A helical minibinder against the flagellar protein FliT

The starting design is a 92-residue minibinder that lays its first helix across a helical face of FliT, a flagellar protein from Clostridium, with some support from its second helix. All structures and binding changes described here are computed predictions, not experimental observations.

Target sequence: MNKELYNALKEYHKVNVNIINALNEERIDELDEILLKKDEIIKNINSIKYVSKEFNEISEELNLKTLEEEIKKISNSKKEYYKSQINKINKNKNANRSYSNLRSNIALEKFI

Starting binder sequence: DKKEIDKEILINIIGILILQQINIKANFLPSNIYLKKETEKKIKSGDKTEEEAKALEKERKEIQKKLKEKADKEYAALEAERKEVEDKLAAV

The predicted pose of the binder on its target:
């Protein structure tokens, strides 16, 4: 067994569970730190040398696909809810223009 | 305070959009491994010349490229959506 990959995928499992719990408990303000950890874990996994069999066996053992699907489901539901509330803001309010740079670069890199 | 509630809603959706962008990054890795596994399986099914094996590998790389292009588009769409919400937050 590739122990380095196994430990990294265990950390990936833990961080995904933390995301699910934060989403379900409406602790969206805590997502920033959790997502920084997830991004680091993804970079670490990308740096590890392994073969497909090792990844697939560990991914199946840890049910990683199920966790990823649950995160997608919950995040889409939360996004739709908040978007409906944003639409109410747009209809009810004249926006004053101000500086637009806030929670900038947590998804720091272009995909690839 | 209504302004603080409006800001909190906008901050929350920005967090969700960032999560969705990170999830696109995470999902690309398994897709590459799956495609490589399927290509290796086809080559091993016997009866493949070296030229047929090269053609299967080229097909795999083409599919991978298209999946990456689709993921890049989805990531960019989320980034544009996030920037729009960030502009609304600044205006609150």

On the first helix, binder I9, N12, I13 and I16 gather around target Y82. Binder L19 sits among target I19, L23, L35 and I71, while binder Q20 and N23 supply hydrogen bonds. From the second helix, binder E81 forms salt bridges with target K79 and K83. Each step mutates the best design so far, beginning with this one.

What follows from changing Q to V at position 20 and E to Q at position 81? Binder Q20 hydrogen-bonds to target S75, N76 and K79, and binder E81 pairs with target K79 and K83. The variant is predicted to bind worse and is set aside. It adopts a different pose, with V20 only grazing target K79 and Q81 making no lasting contact. Lost polar interactions are the likely cost, though the two mutations cannot be judged separately.

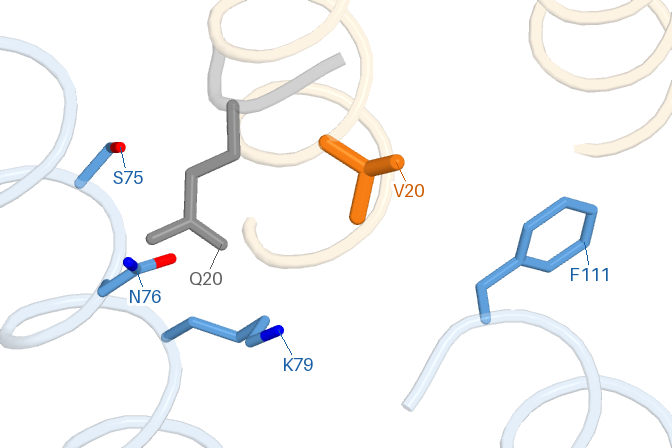
Q to V at position 20, with the old side chain gray, the new one orange, and target S75, N76, K79 and F111 blue. The close-ups each come from a single predicted structure, whose polar contacts are dashed; the description keeps to bonds found in a majority of the models.

Does L to K at position 89 matter, given that this second-helix leucine has no stable contact with the target? The mutation is predicted to be strongly deleterious and is dropped. The binder can no longer be placed reliably. Interface contacts do not explain this; perhaps the leucine supports the binder's own fold.

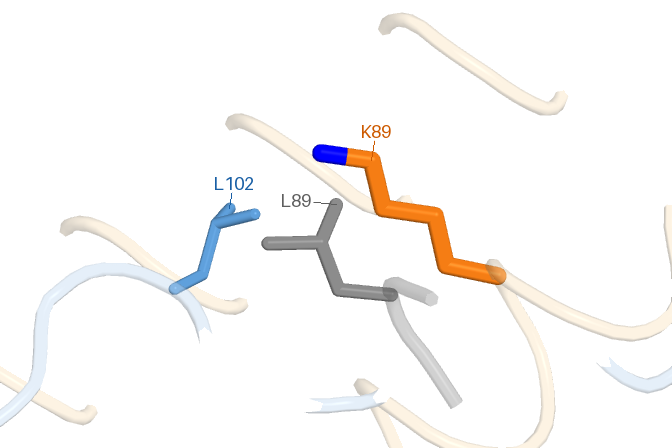
L to K at position 89 with target L102, the variant overlaid on the earlier pose.

What about K to E at position 3 with D to M at position 72? Binder K3 has no regular partner, and binder D72 just brushes target F111. The pair is predicted to be neutral and is not kept. Neither new residue engages the target steadily, which probably explains the indifference.

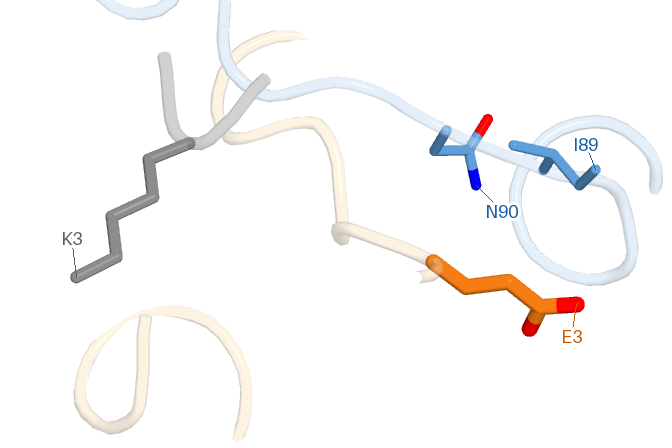
K to E at position 3 with target I89 and N90, the old binder overlaid on the new pose.

How does the design respond to K to L at position 3 and I to V at position 11? Binder K3 makes no lasting contact, while binder I11 has a backbone hydrogen bond with target R103. This step is expected to hurt badly and is discarded. In a different pose, V11 is disengaged, and L3 lies against target Y12, I42 and I45, with a backbone hydrogen bond to target N46. The new leucine may favor a competing arrangement, but its effect is not isolated.

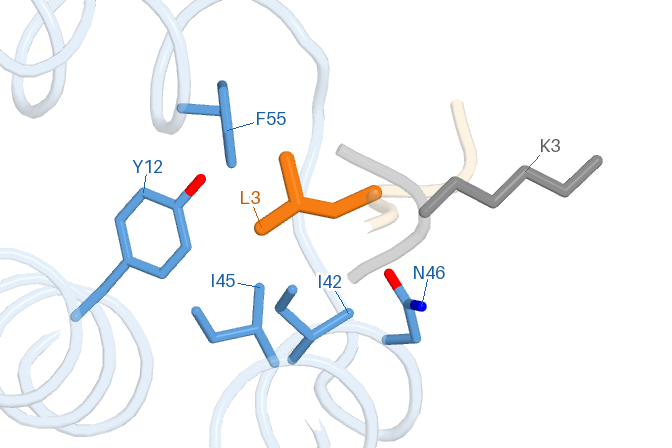
K to L at position 3 with target Y12, I42, I45, N46 and F55, the old binder overlaid on the new pose.

Binder F28 rests against target F111. What does F to Y at position 28 do? It is predicted to be neutral, so phenylalanine stays. The pose shifts and the tyrosine finds no steady partner, suggesting that the original aromatic contact contributes little.

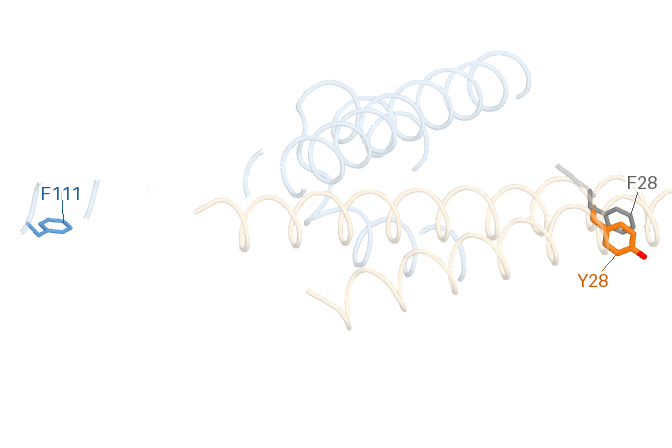
F to Y at position 28, shown with target F111.

What is the effect of P to L at position 30, where the first helix holds a proline with no consistent target contact? The variant is predicted to bind far better and becomes the best design so far. L30 packs against target F55 and E68. Leucine plausibly does two jobs, adding nonpolar contact and supplying the backbone amide hydrogen that proline lacks, which favors a regular helix.

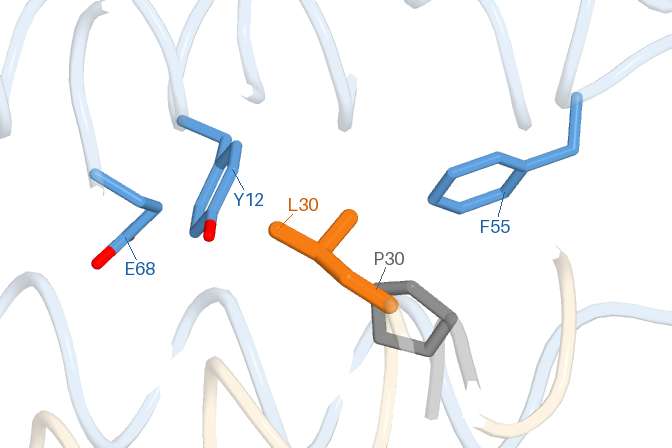
P to L at position 30, shown with target Y12, F55 and E68.

With L30 in place, what comes of L to R at position 19? The leucine touches target I19, L23, L35, I71 and S75. Arginine is predicted to be highly deleterious and is rejected. No dependable pose emerges, probably because a charged group is costly to bury in such a hydrophobic pocket.

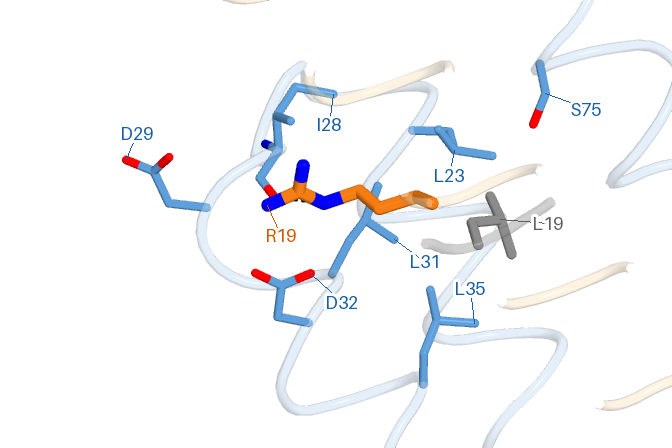
L to R at position 19, with target L23, I28, D29, L31, D32, L35 and S75.

How do L to F at position 19 and E to W at position 81 fare together? Binder L19 occupies that same pocket, and binder E81 bridges to target K79 and K83. The variant is predicted to bind much worse and is dropped. Its placement is too uncertain to read contacts from. Tryptophan cannot form the salt bridges and phenylalanine needs more room, so either or both could be responsible.

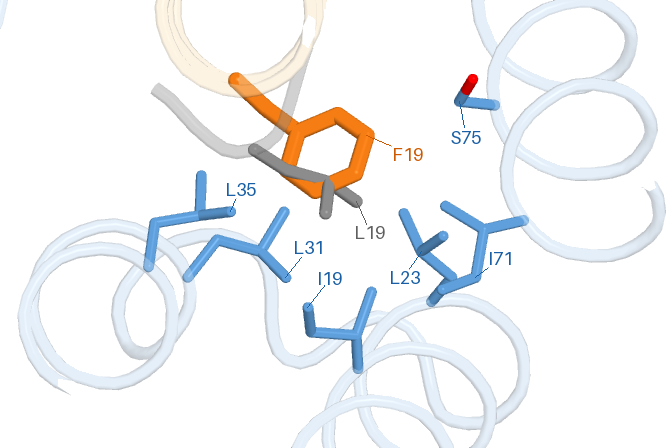
L to F at position 19, with target I19, L23, L31, L35, I71 and S75.

Binder A26 lightly touches target Y12, K38, I42 and E68. What happens with A to I at position 26? It is expected to hurt greatly, and alanine stays. I26 packs against target K38 and I42, but the binder shifts. Despite gains elsewhere, binder I13, I18 and I22 lose their packing with target I86, L35 and K38, respectively. The branched side chain may be too bulky for this close approach.

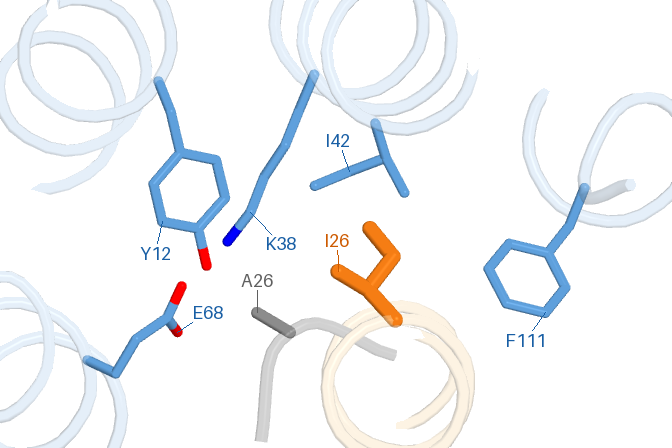
A to I at position 26, with target Y12, K38, I42, E68 and F111.

What results from I to R at position 22 with E to Q at position 81? Binder I22 lies against target L35 and K38, and binder E81 pairs with target K79 and K83. The combination is predicted to be deleterious and is not retained. In a shifted pose, R22 still touches target L35 and forms a salt bridge with target D32, while Q81 only hydrogen-bonds to target K79. The lost charge pairing at position 81 may outweigh the new bridge.

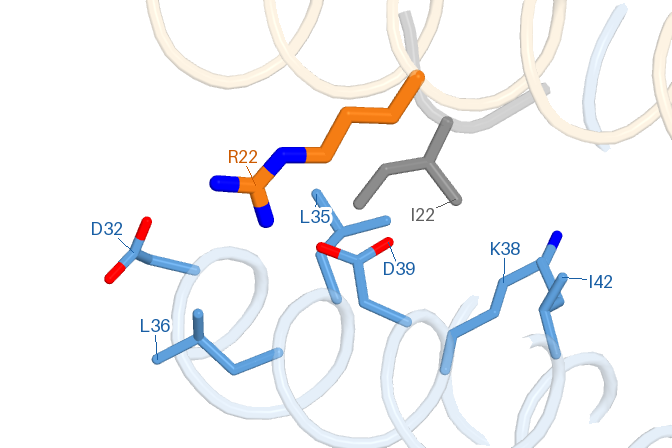
I to R at position 22, with target D32, L35, L36, K38, D39 and I42.

And N to L at position 12 with I to K at position 22? Binder N12 contacts target I28 and Y82, and binder I22 contacts target L35 and K38. This variant is predicted to bind worse and is left behind. L12 keeps the same partners, and K22 touches target L35 while pairing with target D39. The pose shifts, gaining some packing but loosening binder D6, I13 and I18, which may account for the decline.

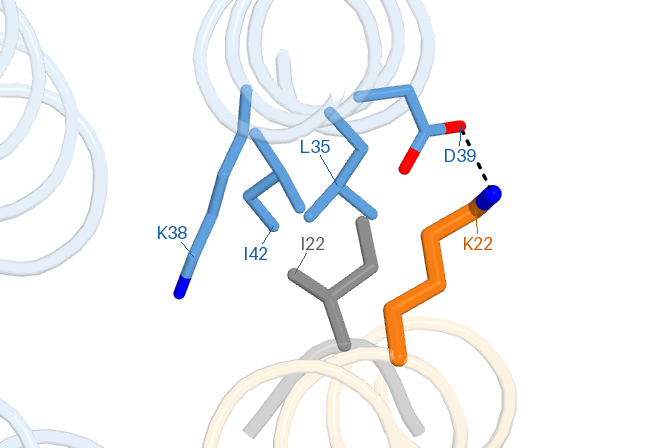
I to K at position 22, with target L35, K38, D39 and I42.

What if L to F at position 19 accompanies I to K at position 22? Binder L19 sits among target I19, L23, L35, I71 and S75, and binder I22 rests on target L35 and K38. The pair is predicted to be beneficial, and both mutations are carried forward. As the pose shifts, F19 trades target L23 for L31, and K22 lies along target L35 to form a salt bridge with target D32.

The ring may fill the pocket more fully while the lysine secures its edge. Each mutation has already appeared in a pair predicted to bind worse, so either they depend on each other or their earlier companions carry the penalty. A pair's outcome does not settle the value of each member.

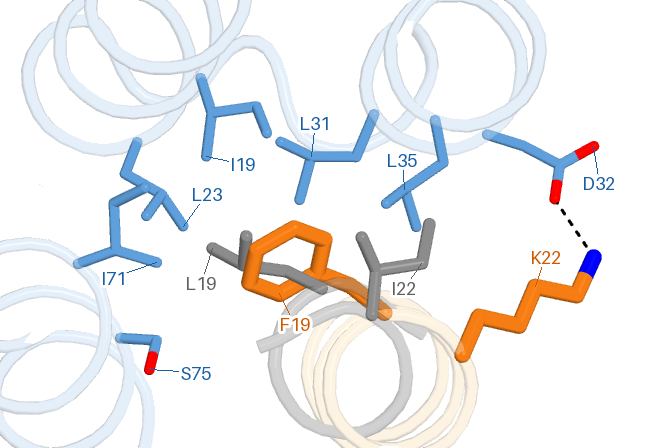
L to F at position 19 and I to K at position 22, with target I19, L23, L31, D32, L35, I71 and S75.

On this new background, what do K to E at position 2 and Y to A at position 34 do? Binder K2 skims target I89 and K93; binder Y34 packs against target S52, F55 and N56, hydrogen-bonding to the last. The step is predicted to be neutral and is not adopted. E2 stays marginal, and A34 retains only target F55. The tyrosine's extra contacts seem dispensable, unless the two mutations offset each other.

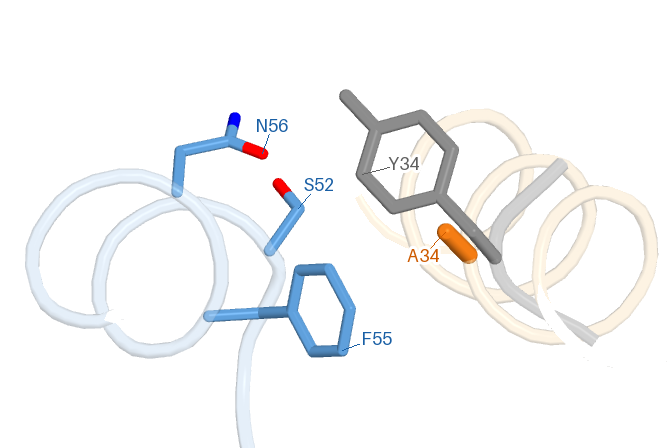
Y to A at position 34, with target S52, F55 and N56.

Binder L17 leans on target K79. How does L to I at position 17 compare? It is expected neither to help nor to hurt, so leucine remains. Isoleucine touches the same lysine, although binder K41 loses its packing with target V51. Either isomer apparently covers the nonpolar stem of target K79 adequately.

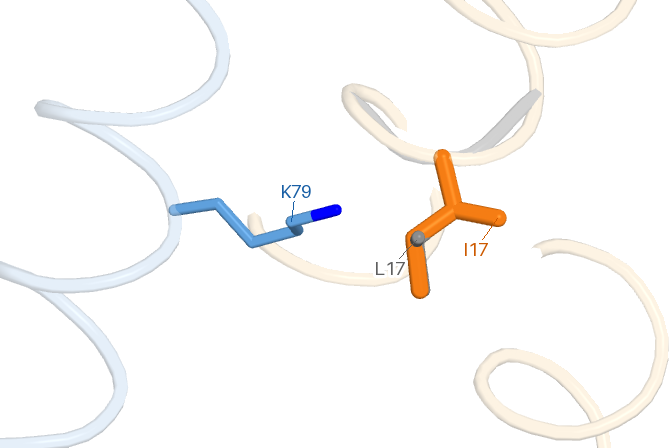
L to I at position 17, shown with target K79.

What comes of two charge reversals, D to K at position 6 and K to D at position 41? Binder D6 grazes target I86 and I89, and binder K41 rests on target V51. They are expected to help, and the variant becomes the best design so far. K6 packs against target I86 and hydrogen-bonds to target N90. D41 keeps target V51 and hydrogen-bonds to the backbone and side chain of target S52. These gains plausibly outweigh binder K37's lost hydrogen bonds to the backbone of target N46 and I48, though neither mutation can be credited alone.

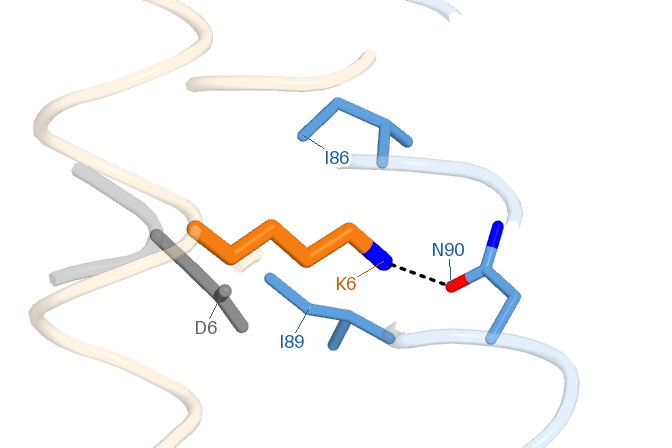
D to K at position 6, with target I86, I89 and N90.

Binder N23 hydrogen-bonds to target K38, and binder K37 lies against target Y50 and S52. What follows from N to L at position 23 with K to R at position 37? The variant is predicted to bind about as well and is not kept. L23 makes only glancing contacts, while R37 touches target Y50 and hydrogen-bonds to the backbone of target N46 and I48. Gains and losses may roughly cancel.

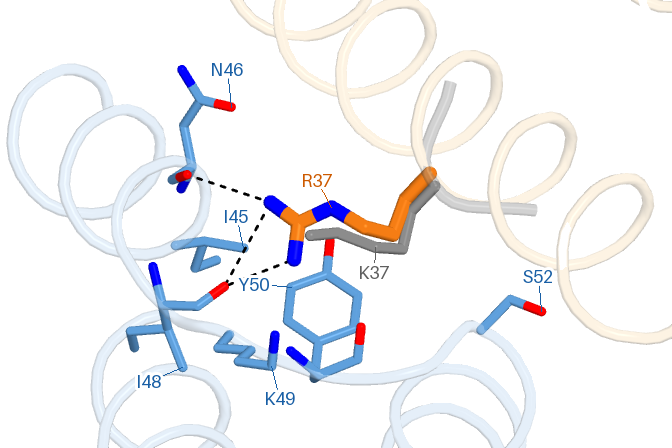
K to R at position 37, with target I45, N46, I48, K49, Y50 and S52.

How does I to L at position 16 fare with E to K at position 38? Binder I16 nestles among target I28, S75, K78, K79 and Y82, whereas binder E38 hardly reaches target S52. The pair is predicted to be neutral and is passed over. L16 keeps every partner except target S75, and binder K38 remains peripheral, so the interface probably changes too little to matter.

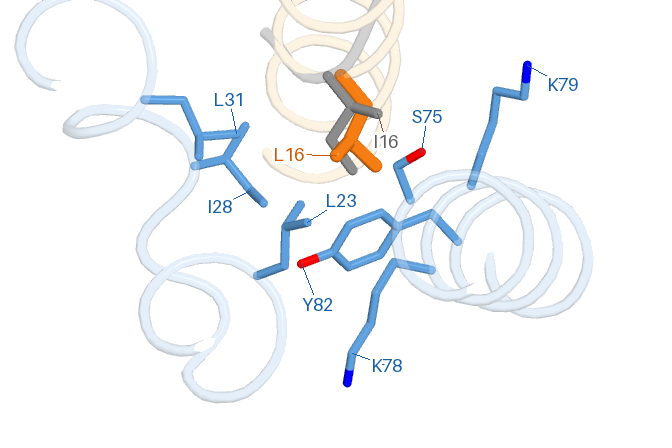
I to L at position 16, with target L23, I28, L31, S75, K78, K79 and Y82.

The best design overall differs from the start by carrying K6, F19, K22, L30 and D41. It is predicted to bind far better than the starting design, and its interface is modelled with confidence.

Final binder sequence: DKKEIKKEILINIIGILIFQQKNIKANFLLSNIYLKKETEDKIKSGDKTEEEAKALEKERKEIQKKLKEKADKEYAALEAERKEVEDKLAAV

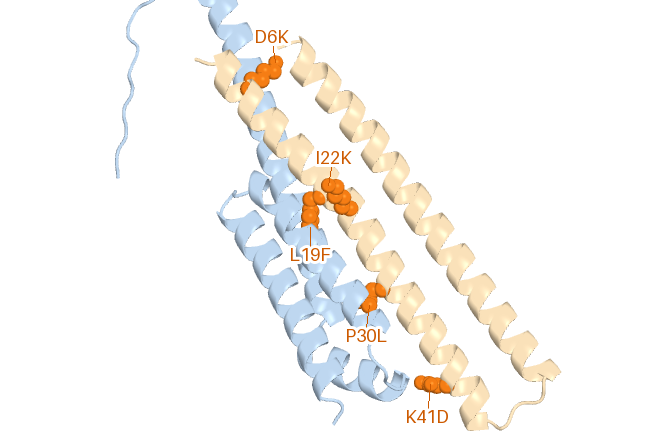
The final complex, with the target pale blue, the binder pale orange, and side chains that differ from the start as orange spheres.

For this target, the predictions favor a long helix with a hydrophobic face. Leucine at binder position 30 has the clearest support, and in the final design it meets target Y12, I42, I45 and F55. Binder position 19 suits a nonpolar residue in the pocket around target I19, L35 and I71, with phenylalanine favored when accompanied by binder K22, which reaches target D32. Isoleucines at binder positions 9, 13 and 16 cover target Y82, and leucine appears acceptable at 16.

Around that core, the predictions favor matched polar groups: binder Q20 for target S75, N76 and K79, an acid at binder position 81 for target K79 and K83, and binder K6 and D41 together for target N90 and S52. On the binder, they disfavor proline at 30, arginine at 19, the bulk of isoleucine at 26, and lysine at 89, even though the leucine it replaces makes no steady contact with the target.